Engineer: The target is peptide methionine sulfoxide reductase MsrA: MRRSDGIALAILAALAVAAPARAERPVLAPVPAVDAPASGKSETAIFAGGCFWGVEGVFSHVKGVRQVVSGFDGGPSGRKVDYGRVSRGDTGFAEAVRVTYDPRQVSYATLLRVFFSVVADPTTLNYQGPDRGTHYRSALFPLNRGQDKAARAYLAQLGKAGLWRDPIVTRIERSGGFQLADSYHQDFMKRNPRHPYIQRWDAPKLAAFKAMFPALYSARPAA

The starting nanobody, numbered sequentially like the target, is: QVQLQESGGGSVQAGGSLRLSCVASGSTSRILIMDWYRQAPGKQRELVAGILAGGSTYYGDFVKGRFTISRDNAKNTVYLQMDSLKPEDTAVYYCAAFAPPGSTPVKYYWGHGTQVTVSS

Predicted starting complex, target first:
Amino acid sequence: MRRSDGIALAILAALAVAAPARAERPVLAPVPAVDAPASGKSETAIFAGGCFWGVEGVFSHVKGVRQVVSGFDGGPSGRKVDYGRVSRGDTGFAEAVRVTYDPRQVSYATLLRVFFSVVADPTTLNYQGPDRGTHYRSALFPLNRGQDKAARAYLAQLGKAGLWRDPIVTRIERSGGFQLADSYHQDFMKRNPRHPYIQRWDAPKLAAFKAMFPALYSARPAA
Amino acid sequence: QVQLQESGGGSVQAGGSLRLSCVASGSTSRILIMDWYRQAPGKQRELVAGILAGGSTYYGDFVKGRFTISRDNAKNTVYLQMDSLKPEDTAVYYCAAFAPPGSTPVKYYWGHGTQVTVSS
Repeated sequence: MRRSDGIALAILAALAVAAPARAERPVLAPVPAVDAPASGKSETAIFAGGCFWGVEGVFSHVKGVRQVVSGFDGGPSGRKVDYGRVSRGDTGFAEAVRVTYDPRQVSYATLLRVFFSVVADPTTLNYQGPDRGTHYRSALFPLNRGQDKAARAYLAQLGKAGLWRDPIVTRIERSGGFQLADSYHQDFMKRNPRHPYIQRWDAPKLAAFKAMFPALYSARPAA
Repeated sequence: QVQLQESGGGSVQAGGSLRLSCVASGSTSRILIMDWYRQAPGKQRELVAGILAGGSTYYGDFVKGRFTISRDNAKNTVYLQMDSLKPEDTAVYYCAAFAPPGSTPVKYYWGHGTQVTVSS
């Protein structure tokens, strides 16, 4: 019985290559197994997860967060940038936010859970939804050993959990120094809630955060 | 301040294509978003498409993949490629820039508009 079956296998392989385009939607990430130790009454963390207007907006509604500022990180130390320069996508910098929080009210690992649940798709290399380019990559910038340990443990945990169809590609990067964006970027979502871009891409992330984490949601945004 | 100059409007038959251009001048490094809006007689101004300085795009629901916004950073120019044009696309098309005027509140700056007429 020597009949060729290779055509059927080649057809199936071709169909697998034509897999449907991935849809961006929030996924409730698991409770982190490892956390950073709390120290004092004020800590900071840096996240990159696409356009910083929406990232800032989501984190500003987390109970225990005191301030969220938009800026840039992940590029060469000492290299000064601004929004126009970073927007070209060739500086090595990512759009990022710096979150100042009370570790007695919210932990770094909880912020990681919020980030991966509603802020960023961890499987997309150098894009987030409509935001394409290396400056829109998802990345974590640990500021101490505790954060580094928690971030590495959580990425490993997410990889094992199998919640996404594709591999986790979010990177842990060294902070080269967070650079604050100009004042007109700060609180952008709060100041421009009806802007079509905000309504299309950022308002849904905040709505998903409120739905998934009602105990963490604050109706009044932090500064 | 930001000044905007549209071009590329005109008359075409249904099913045809047009490419609108908008050149920005002045404080262009501060432009956060460039948009195309349109207004037909007796109707409200409506979003056609927008593009962030970083390249993110978004479209009005009626576009349904027929129009494409793009930018040339070197020329400070934003384009609207309009394909499969329909008579209901007849309107004045406005370029807009969302940018700070030199202080905190970001606002829209508007071009003069360019007429697009699609005949059946």

Analyst: All the structures and binding outcomes here are computed, not measured.

Engineer: Do Ser56 to Gly and Thr57 to Leu, together in CDR2, make the binder stick better?

Analyst: No, predicted binding stays roughly where it was, so the starting design remains the parent. Ser56 rests against the target's Pro130 and Asp131 and hydrogen-bonds to Asp131, whereas glycine only grazes them. Position 57 makes little contact either way, and the binder's Leu32 loses touch with target His185. These losses don't explain the tie.

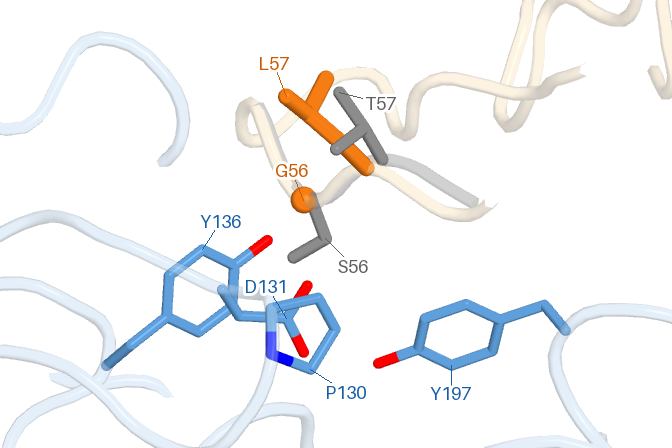
Ser56 to Gly and Thr57 to Leu, with old side chains gray, new ones orange, and target Pro130, Asp131, Tyr136 and Tyr197 blue. The close-ups each come from a single predicted structure, whose polar contacts are dashed; some don't hold up in repeat predictions, and the text doesn't count them.

Engineer: Estimate whether Ser103 to Asp, in CDR3, improves, impairs or maintains binding.

Analyst: It likely improves binding, and this variant becomes the parent. The mutation adds a negative charge, but neither residue holds a steady contact with the target, so the contacts leave the predicted gain unexplained.

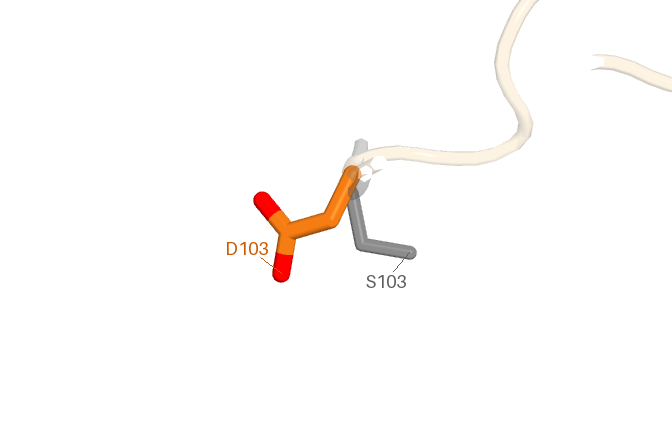
Ser103 to Asp, with no target residue near enough to draw.

Engineer: Does Tyr58 to Phe, in CDR2, strengthen binding?

Analyst: No, predicted binding gets far weaker. Tyr58 lies against the target's Pro196 and Tyr197, and with phenylalanine the binder has no reliable placement. Only a hydroxyl is removed, which suggests that an aromatic ring alone is not enough here.

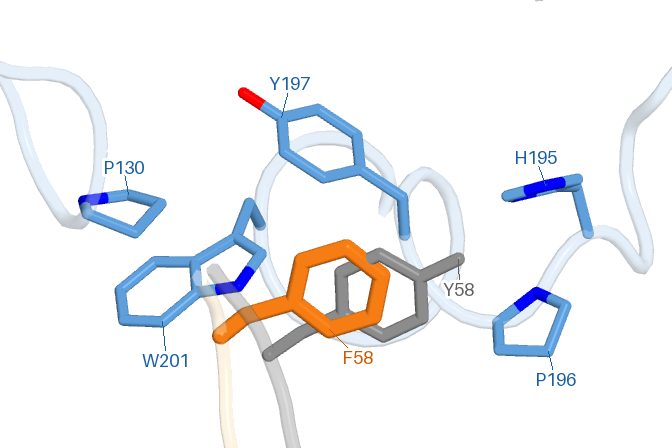
Tyr58 to Phe beside target His195, Pro196 and Tyr197.

Engineer: Can the Ala53 to Ser variant, also in CDR2, out-bind the parent?

Analyst: No, it is predicted to fall far short. Alanine's methyl group sits against target Tyr83, while the serine variant's position on the target is uncertain. A polar hydroxyl may suit that aromatic neighbor less well.

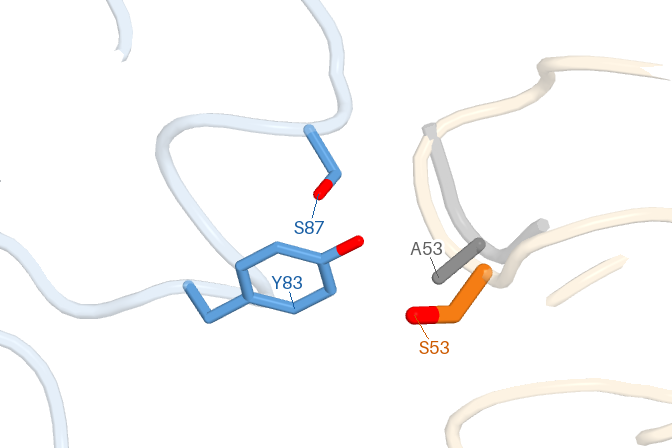
Ala53 to Ser near target Tyr83 and Ser87.

Engineer: I'm thinking about Ser56 to Gly with Thr57 to Leu, now on the Asp103 parent. Worth it?

Analyst: Probably not; binding is predicted to fall sharply. Gly56 hydrogen-bonds to target Asp131 through its backbone but lacks serine's packing, Leu57 remains peripheral, and the binder's Ala53 loses its contact with target Tyr83. The same pair tied earlier, so its cost appears to depend on the rest of the binder.

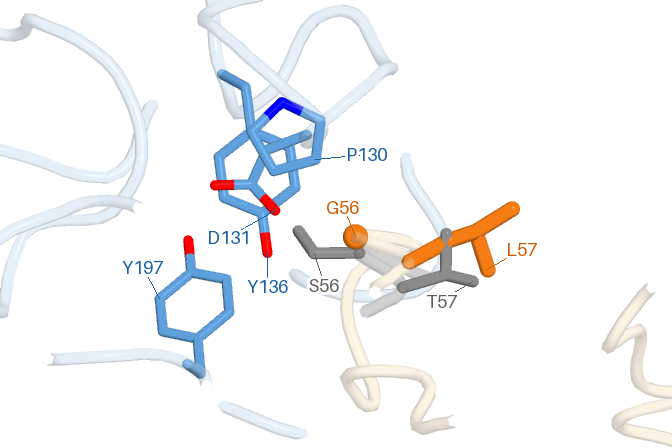
Ser56 to Gly and Thr57 to Leu near target Pro130 and Asp131.

Engineer: If Ile33 to Leu and Tyr58 to Gln went in, would the complex be more or less stable?

Analyst: Much less stable, by prediction, with no dependable binding arrangement. In the parent, Ile33 of CDR1 fits against the target's Trp53 and His195, and Tyr58 against Pro196 and Tyr197. Leucine moves a branch point and glutamine gives up the ring. Either or both could be responsible.

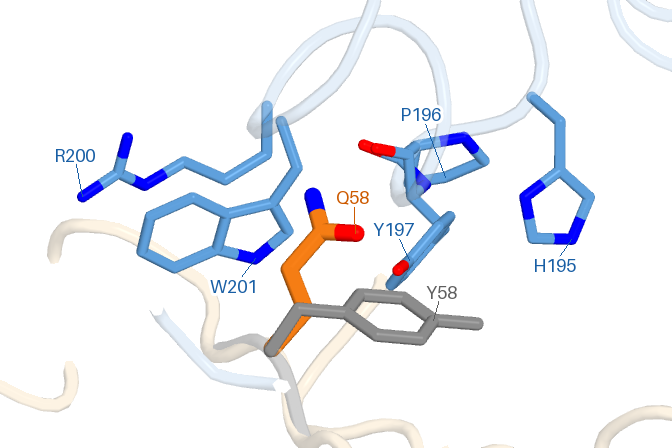
Tyr58 to Gln, laid onto the parent's pose, near target His195, Pro196 and Tyr197.

Engineer: Does Ser56 to Gly on its own help the binder hold on?

Analyst: No, it makes predicted binding worse. The hydrogen bond to target Asp131 goes, and the close fit with Pro130 and Asp131 fades to a light touch. A small hydroxyl is a natural partner for a carboxylate, so serine probably helps this parent, although the opening tie shows it isn't always needed.

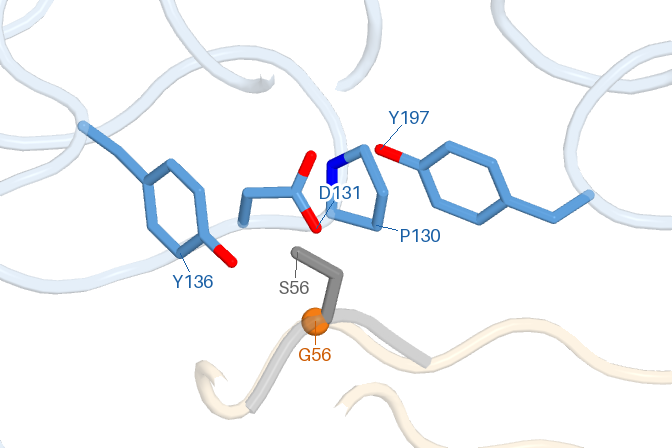
Ser56 to Gly beside target Pro130 and Asp131.

Engineer: What is your estimate for Pro100 to Arg, in CDR3?

Analyst: It likely impairs binding severely. Pro100 leans on target Tyr184, and the arginine variant yields no trustworthy pose. Proline both stiffens a loop and offers a compact nonpolar surface, and a long, charged side chain may replace neither.

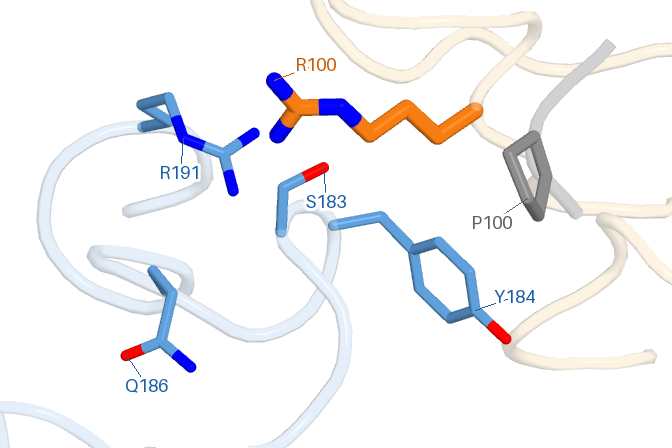
Pro100 to Arg near target Ser183, Tyr184 and Arg191.

Engineer: Does Ala53 to Ser combined with Pro105 to Asp strengthen binding?

Analyst: Yes, predicted binding strengthens, and both mutations join the parent. Ser53 only brushes the target's Tyr83 and Ser87, and position 105 has no steady contact before or after. Elsewhere in CDR3, hydrogen bonds involving backbone atoms appear, from Asp103 to target Ser183 and Tyr184, and from Thr104 to target Arg191. Since Ser53 alone fared badly, Asp105 is the likely helper, perhaps by letting the loop settle differently.

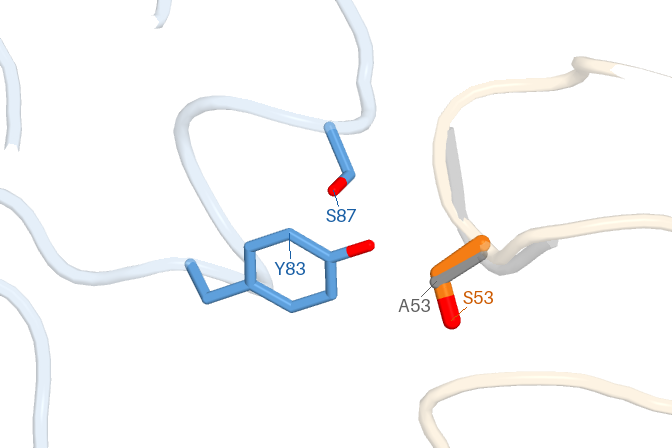
Ala53 to Ser beside target Tyr83 and Ser87.

Engineer: Can Tyr58 to Phe out-bind this parent?

Analyst: No, the prediction puts it far behind. Phenylalanine reaches the same target residues as tyrosine: His195, Pro196 and Tyr197. The hydroxyl again seems to matter, though the contacts don't reveal why.

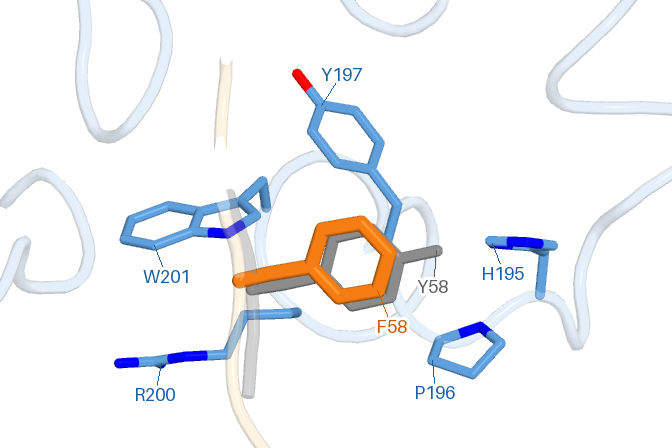
Tyr58 to Phe among target His195, Pro196, Tyr197 and Trp201.

Engineer: Is Arg30 to Met, in CDR1, worth making?

Analyst: Probably not; a drop in binding is expected. Methionine nestles against target Tyr184, which arginine only skims, but the backbone hydrogen bond between the binder's Asp103 and that tyrosine disappears. The added nonpolar contact may come at the expense of CDR3's hold.

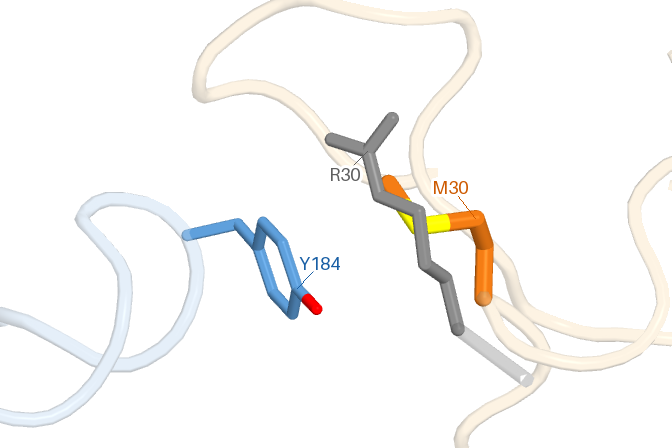
Arg30 to Met beside target Tyr184.

Engineer: With Ser53 to Ala, would the complex be more or less stable?

Analyst: More stable, as modelled, and this becomes the parent. Alanine restores the snug contact with target Tyr83, consistent with a preference for a small nonpolar group. This trial also isolates Pro105 to Asp, now the only difference from the earlier Asp103 parent, as a predicted gain in its own right.

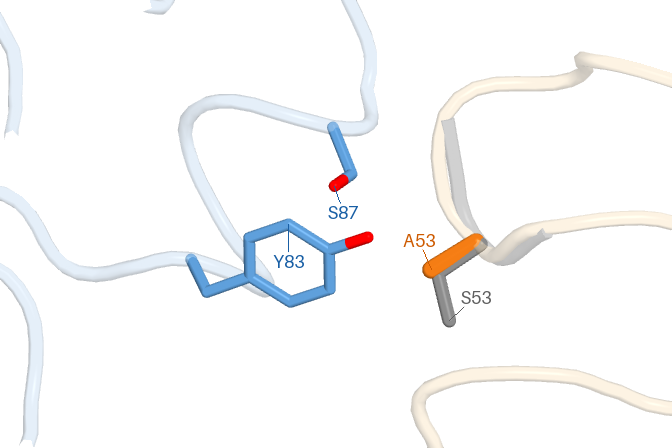
Ser53 to Ala near target Tyr83 and Ser87.

Engineer: Do Ala53 to Arg and Tyr58 to Phe make the binder stick better?

Analyst: No, predicted binding is far worse, and the pose is unresolved. In the parent, Ala53 meets target Tyr83, and Tyr58 covers target His195, Pro196 and Tyr197. Arginine might crowd alanine's spot, but Phe58 is already costly alone, so arginine's share is unknown.

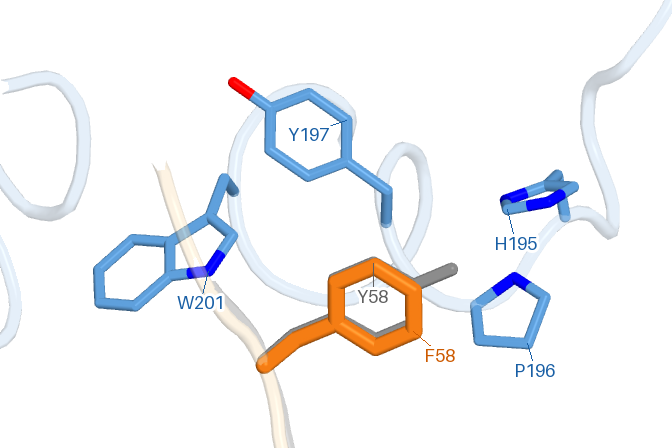
Tyr58 to Phe, laid onto the parent's pose, near target His195, Pro196 and Tyr197.

Engineer: How would you estimate Leu32 to Lys together with Asp105 to Gly?

Analyst: They likely impair binding heavily, leaving no convincing pose. Leu32, in CDR1, sits among the target's Trp53, Tyr83, Tyr184, His185 and Phe188, while Asp105 just grazes target Arg191. A charge in that aromatic pocket is plausibly costly, but glycine could also loosen CDR3, and this trial can't separate the two.

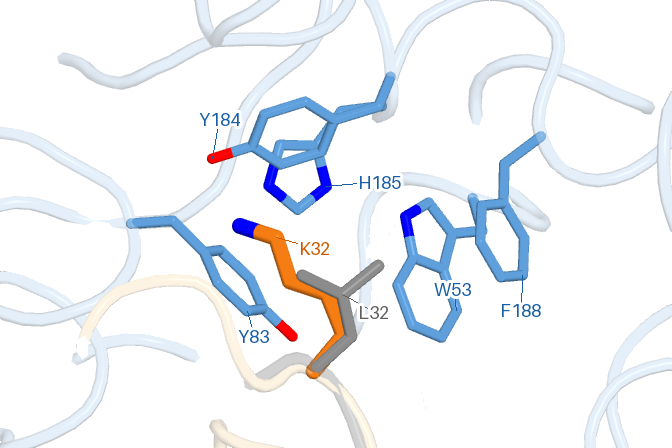
Leu32 to Lys, laid onto the parent's pose, among target Trp53, Tyr83, Tyr184, His185 and Phe188.

Engineer: Which design is best overall?

Analyst: The one carrying Ser103 to Asp and Pro105 to Asp. It has a confidently modelled interface and is predicted to bind far better than the start: QVQLQESGGGSVQAGGSLRLSCVASGSTSRILIMDWYRQAPGKQRELVAGILAGGSTYYGDFVKGRFTISRDNAKNTVYLQMDSLKPEDTAVYYCAAFAPPGDTDVKYYWGHGTQVTVSS

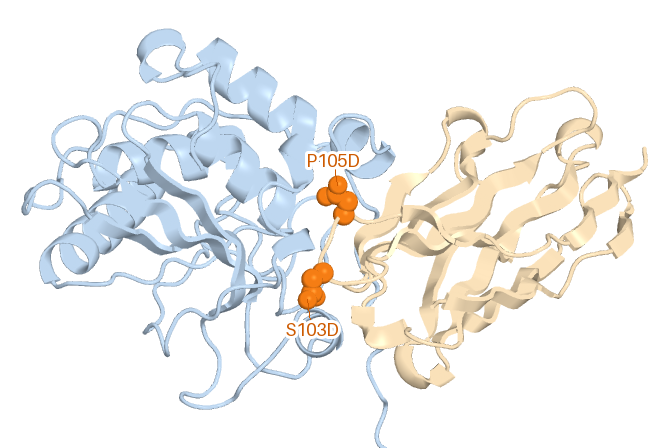
The final complex, with the target pale blue, the binder pale orange and the changed side chains as orange spheres.

Engineer: What does this target want from a binder?

Analyst: The predictions favor nonpolar side chains against its aromatic surface: Leu32 in the pocket, Ile33 and Leu52 on target Trp53, a small Ala53 on target Tyr83, and Pro100 on target Tyr184. Around target His195, the binder's Tyr58, Phe98 and Tyr108 supply rings. Of these positions, only 53, 58 and 100 are tested singly.

Polar contacts complete the modelled interface, including Ser56 with the target's Asp131 and Tyr136, and Asp103 with target Ser183 through a backbone hydrogen bond. Aspartate is favored at binder positions 103 and 105, possibly for its effect on CDR3's shape.

The predictions argue against removing Tyr58's hydroxyl, and against Arg100, Ser53, Met30 and, in the Asp103 background, Gly56. Lys32 is suspect too, though it is never tried alone.